# A nanobody against NrdH-redoxin

The target is bacterial NrdH-redoxin: MPKKVVVYSTPTCPHCVTVKKYLQDKGISYTDLDVAQDQDAREEMMEKTGRMAVPVVMVDENVIVGFDKAKLDQLLS

The starting nanobody, numbered sequentially, is: QVQLVESGGGLVQPGGSLRLSCAASRSDSSDTRMGWYRQAPGKERESVASHSSSGSTFYADSVKGRFTISRDNAKNTVYLQMNSLKPEDTAVYYCTTRKIGTKDRSWGQGTQVTVSS

All structures and binding effects here are computed, not measured.

## CDR3 and its neighbours

Round 1 assesses D31S with K103R, and the variant is predicted to bind less strongly than the starting design, which remains the parent. Position 31, in CDR1, has no steady contact either way. In CDR3, K103 rests against target L33, whereas arginine hydrogen-bonds to the backbone of target D32. The binder's framework Y37 also loses its hydrogen bond to target D40.

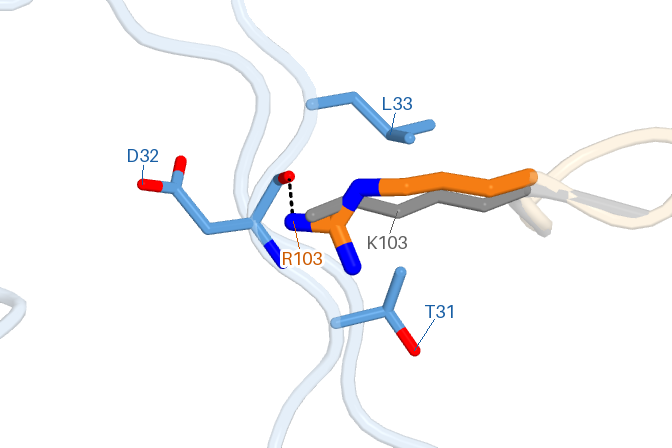
K103R near target T31, D32 and L33, with the old side chain gray, the new one orange and target residues blue. The close-ups each come from a single predicted structure, whose polar contacts are dashed; a bond that most other predictions lack is treated as absent in the text.

Round 2, T32Y with R105K: predicted binding improves, and this becomes the parent. Neither residue at CDR1 position 32 makes steady contact. R105 in CDR3 forms salt bridges with target D38 and D40, while lysine keeps only D40. The binder's R98 switches a salt bridge from target E44 to D40, and its S50 gains a hydrogen bond to target E43. This rearrangement may help, but neither substitution can be credited alone.

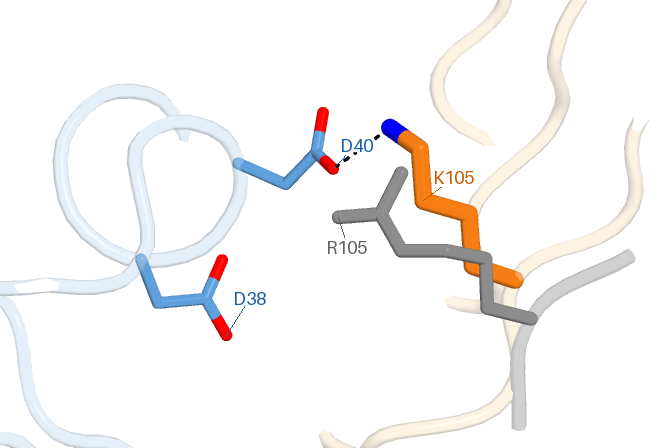
R105K beside target D38 and D40.

In round 3, calculations indicate that S52Y with I100M favors complex formation, and both are carried forward. In CDR2, S52 hydrogen-bonds to target E47; tyrosine bonds to E43 instead and lies across E43, E44 and E47. In CDR3, methionine keeps isoleucine's contact with target E44, reaches K48 and adds a backbone hydrogen bond to K4. The longer side chains plausibly cover more of the target helix, whose charged residues offer nonpolar stems.

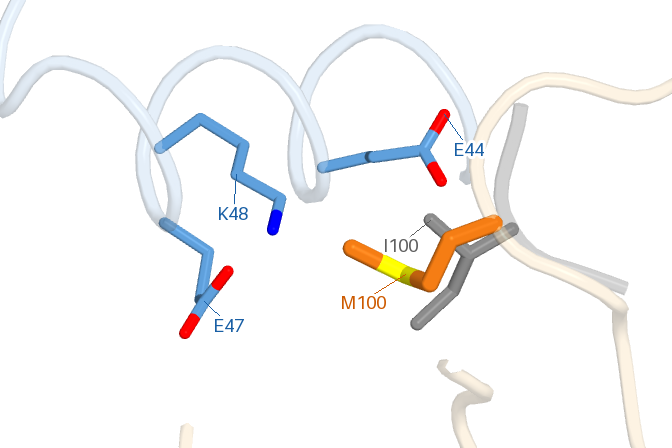
I100M with target E44, E47 and K48.

Round 4 brings M100K with T102M, and predicted affinity worsens sharply. No reliable pose emerges. In the parent, T102 only grazes target K4, T31 and L33, while M100 lies against target K48, where another positive charge could be unwelcome.

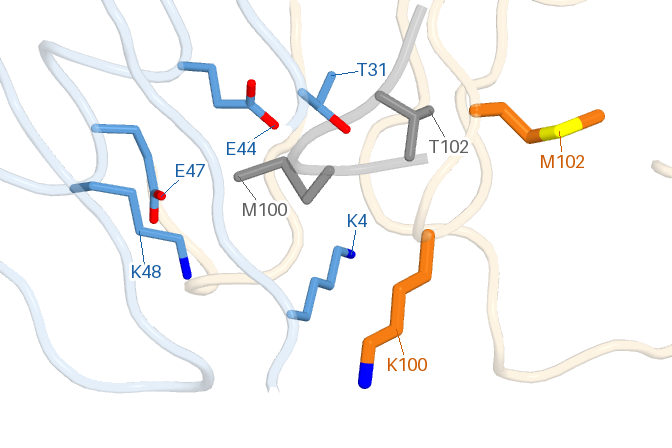
M100K and T102M, laid onto the parent's pose, near target K4, E44 and K48.

Predicted affinity after F58W with R98I, in round 5, turns out far lower. F58 in CDR2 covers target E43, M46 and E47, but tryptophan touches only E43. Isoleucine at 98 still meets target D40 but cannot replace arginine's salt bridges to D38 and D40. Either loss could matter.

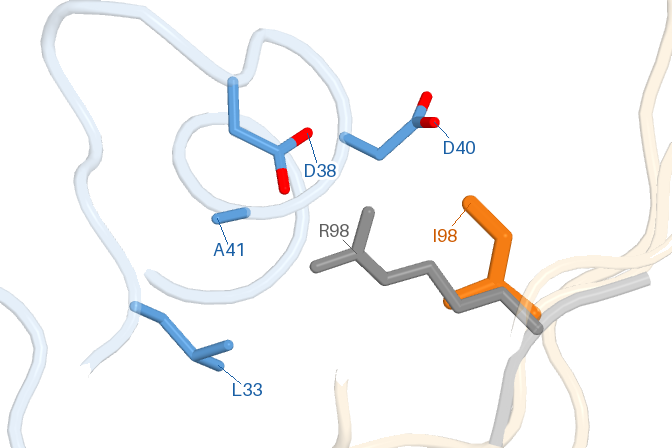
R98I beside target D38 and D40.

In round 6, K99H with T102V pushes predicted binding downward. Both CDR3 positions are peripheral: 99 brushes target E44 before and after, and valine at 102 only brushes target L33. The binder's S56 lets go of target E47, but the local contacts explain little.

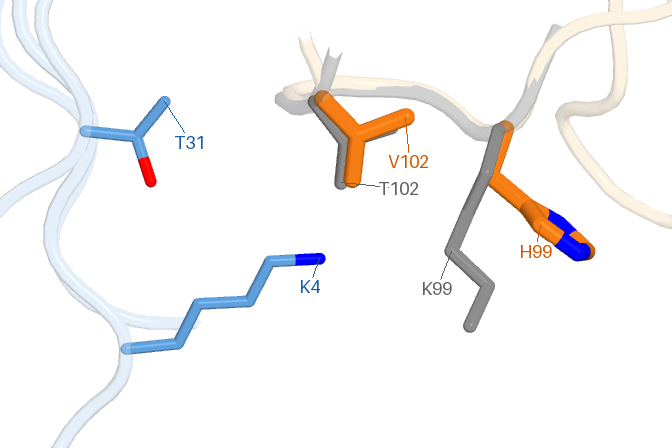
T102V and K99H with target K4 and T31.

Round 7 assesses S50T with G101R, and the variant is expected to bind much less strongly, with no dependable pose. In the parent, S50 in CDR2 hydrogen-bonds to target E43, and the backbone of G101 to target E44. Glycine may allow a close approach or loop shape that arginine does not.

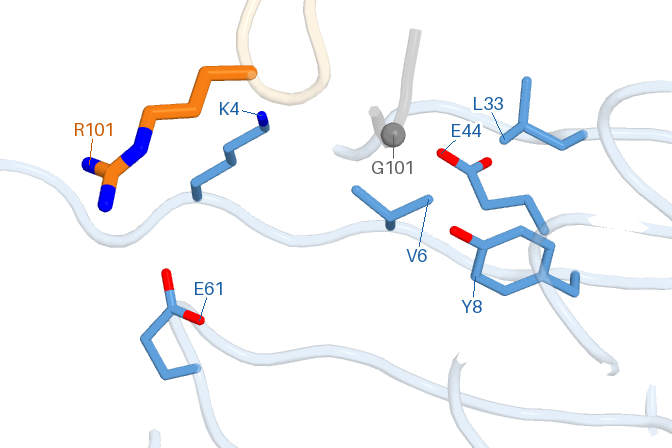
G101R, laid onto the parent's pose, near target K4, Y8 and E44.

## CDR2 and the target's acidic helix

Round 8, F58M with T102S: modelled binding deteriorates. Methionine reaches the same target E43, M46 and E47 as phenylalanine, and serine just grazes target L33. The binder's Y52 slips off target E44. A flat, rigid ring may suit position 58 better than a flexible chain, though the contacts hardly distinguish them.

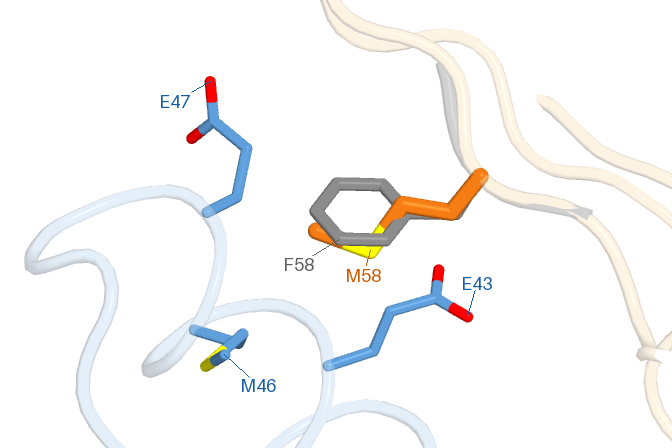
F58M against target E43, M46 and E47.

In round 9, calculations indicate that Y52S with T102S disfavors complex formation. S102 again stays marginal. S52 recovers its hydrogen bond to target E47 but gives up the ring's coverage of the helix, and the binder's R33 shifts its salt bridge from target D40 to E47. An exchanged hydrogen bond seems not to make up for the lost surface.

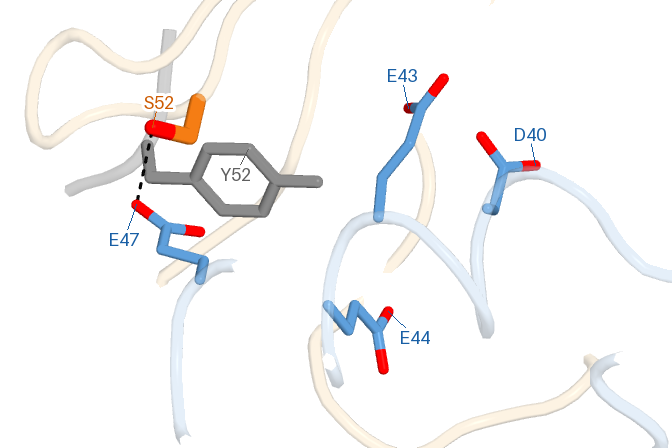
Y52S with target E43, E44 and E47.

Round 10 brings Y52E with R98F, and predicted affinity worsens greatly, leaving no trustworthy pose. Glutamate replaces a ring that lay among target E43, E44 and E47, and phenylalanine removes the charge paired with target D38 and D40. Both probably work against such an acidic surface.

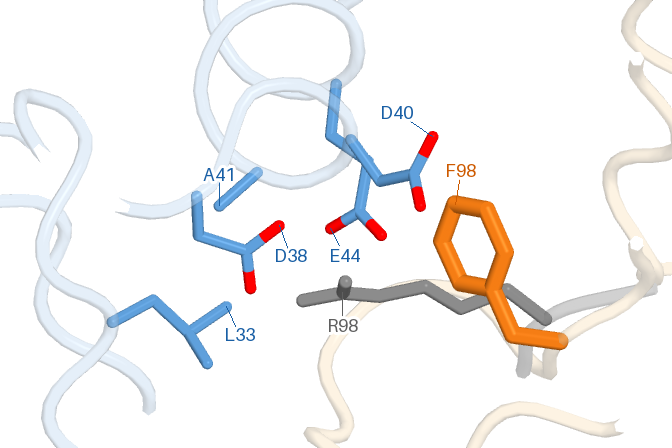
R98F near target D38, D40 and E44.

Computed affinity after S56H with R98M, in round 11, turns out much lower. Histidine in CDR2 preserves serine's contact and hydrogen bond with target E47. Methionine touches target D40 but loses the salt bridges to D38 and D40, making position 98 the likelier cause.

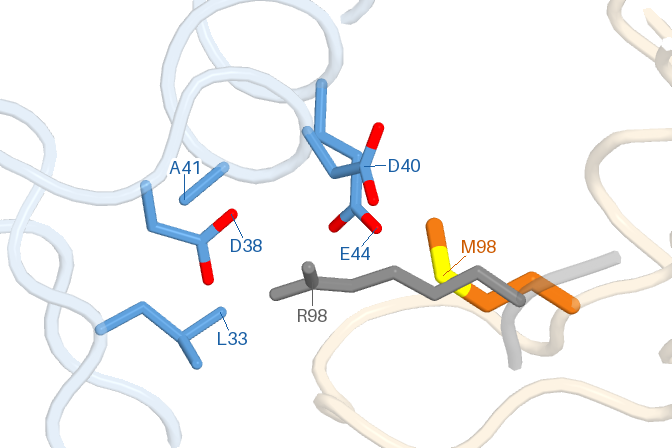
R98M with target D38, D40 and E44.

## CDR3 between the target's helix and sheet

In round 12, R98K with M100F pushes predicted binding far downward. Phenylalanine keeps methionine's contacts and adds target E47, although the binder's S56 and F58 lose packing there. Lysine retains the charge but pairs with target E44 rather than D38 and D40. Arginine's broad guanidinium group may be what fits that aspartate pair.

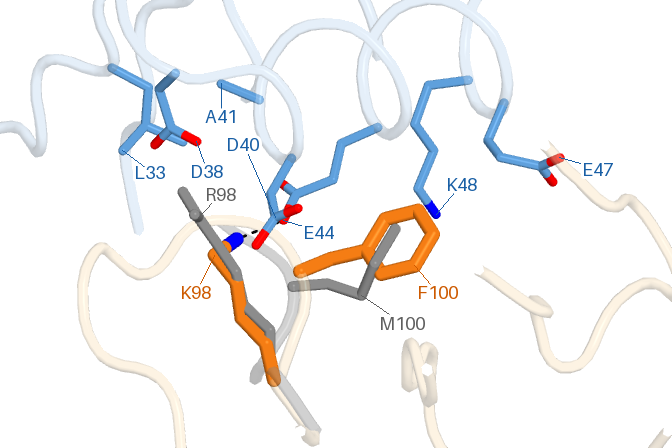
M100F and R98K with target D38, D40, E44, E47 and K48.

Round 13 assesses T57I with M100W, and the variant is predicted to bind more strongly, becoming the parent. Position 57 in CDR2 has no steady contact before or after. Tryptophan keeps methionine's contacts, extends onto target K4, M58 and D60, and hydrogen-bonds to target Y8. The binder's Y32 now also engages target E44 and E47. The indole, a large ring with a hydrogen-bond donor, seems well suited to spanning helix and sheet, though its effect is not isolated.

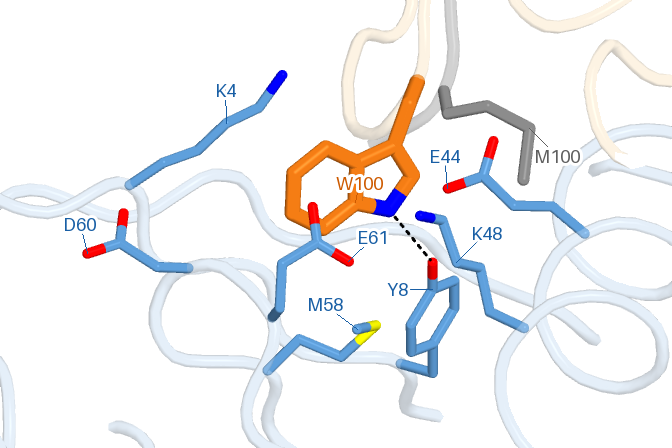
M100W among target K4, Y8, E44, K48, M58 and D60.

Round 14, S50K with R98M: predicted binding deteriorates steeply. Lysine turns serine's hydrogen bond with target E43 into a salt bridge, but methionine again forfeits those with target D38 and D40. The binder's Y37 loses its bond to D40 too. The new charge apparently cannot compensate.

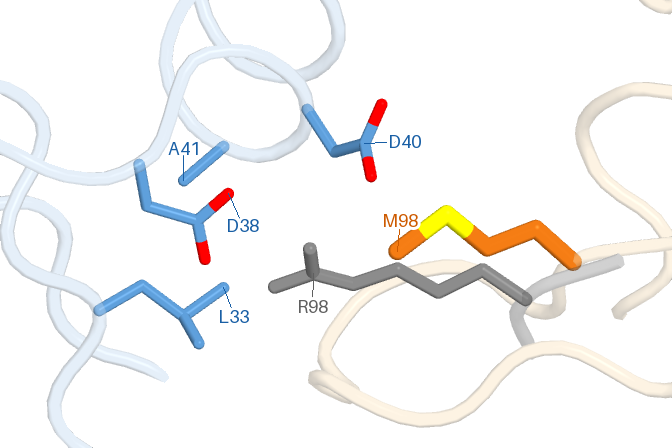
R98M beside target D38 and D40.

In round 15, calculations indicate that S56D with G101L strongly disfavors complex formation. The pose shifts. Aspartate leaves target E47 for a salt bridge with K48, while leucine leans on target K4 and loses glycine's backbone hydrogen bonds to target T31 and E44. Repulsion from E47 and crowding at 101 could each displace the binder.

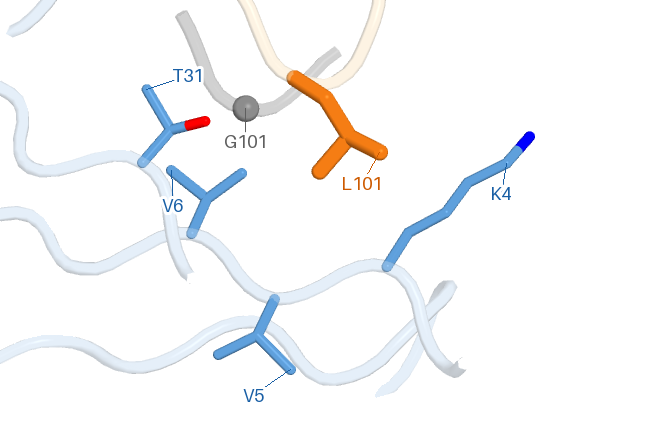
G101L near target K4, V6 and T31, with the parent laid onto the new pose.

## The rings and small residues around target E44 and E47

Round 16 brings Y32T with Y52S, and predicted affinity worsens. Both restore starting residues. Y32 lies on target E44, E47 and K48 and hydrogen-bonds to E47, whereas threonine makes no steady contact. S52 again swaps ring contacts for a bond to target E47, and the binder's R33 trades target D40 and E43 for E47 as its salt-bridge partner. Together the tyrosines appear to earn their place.

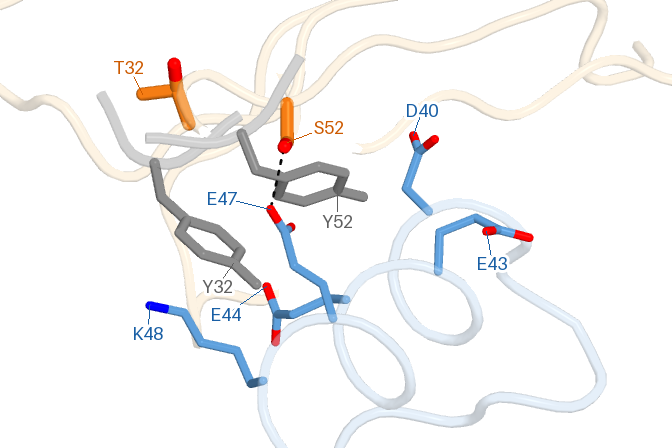
Y52S and Y32T with target E43, E44, E47 and K48.

Predicted affinity after Y32N with F58Y, in round 17, turns out lower. Asparagine loses the hold Y32 had on the helix. Y58 gains a hydrogen bond to target E47 but no longer meets M46. Here too, lost packing may outweigh a polar gain.

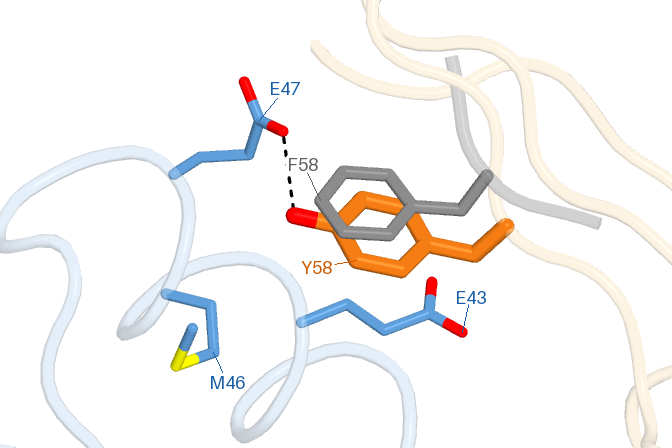
F58Y beside target E43, M46 and E47.

In round 18, W100E with G101F pushes modelled binding steeply downward. Glutamate merely skims target E44, abandoning tryptophan's broad footprint. F101 keeps the backbone bond to target E44, loses that to T31, and takes over contact with E44, K48 and M58. The binder's Y32 comes off E44 and E47, so a ring one position along seems a poor replacement.

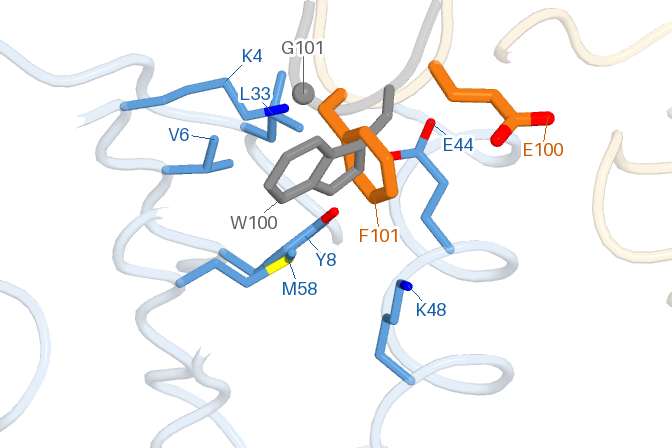
G101F and W100E with target Y8, E44, K48 and M58.

Round 19 assesses Y52S with S56L, and the variant is predicted to bind far less strongly. S52 again bonds to target E47 in place of the ring's contacts, while leucine touches E47 but cannot hydrogen-bond as S56 does. The binder's Y32 also loses target E44 and E47, suggesting that these neighbours support one another.

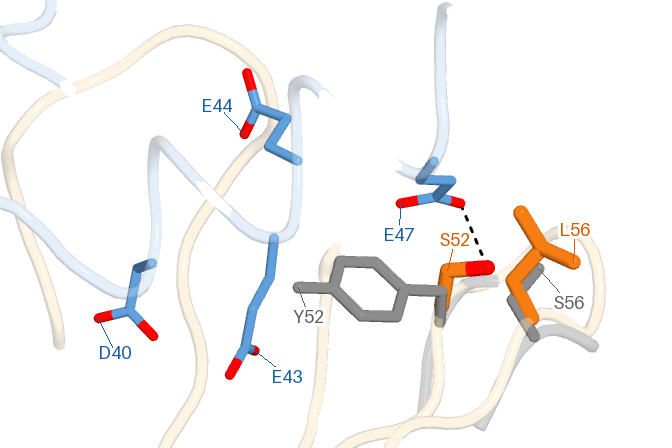
Y52S and S56L with target E43, E44 and E47.

## What the target asks of a binder

The best design comes from round 13, carries T32Y, S52Y, T57I, M100W and R105K, and is predicted to bind far better than the start: QVQLVESGGGLVQPGGSLRLSCAASRSDSSDYRMGWYRQAPGKERESVASHYSSGSIFYADSVKGRFTISRDNAKNTVYLQMNSLKPEDTAVYYCTTRKWGTKDKSWGQGTQVTVSS

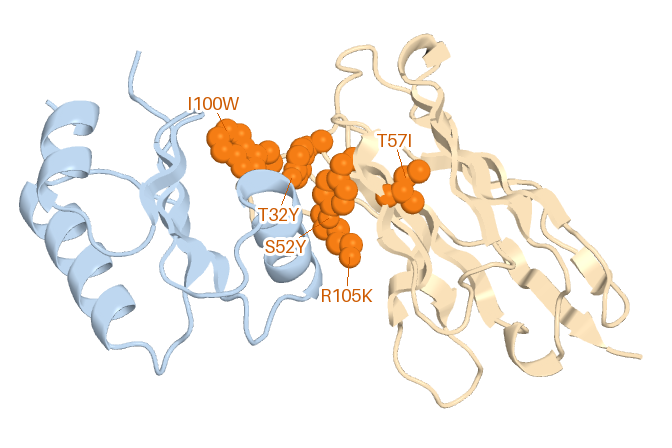
The final complex, with the target pale blue, the binder pale orange and side chains that differ from the start as orange spheres.

Every substitution is tested in a pair, so the preferences at single positions are inferences. The predictions favor positive charge facing target D38, D40 and E43, supplied by the binder's R33, K105 and especially R98; every variant lacking that arginine fares far worse, even with lysine. Along the target helix from E43 to K48 they favor aromatic cover from the binder's Y32, Y52 and F58, with serines at 50, 54 and 56 donating hydrogen bonds to the glutamates. In CDR3 they favor tryptophan at 100, reaching target Y8 and M58, beside glycine at 101.

They argue against charge at binder position 100, bulk at 101, acidic residues at 52 or 56, and trading broad ring contacts for a lone hydrogen bond.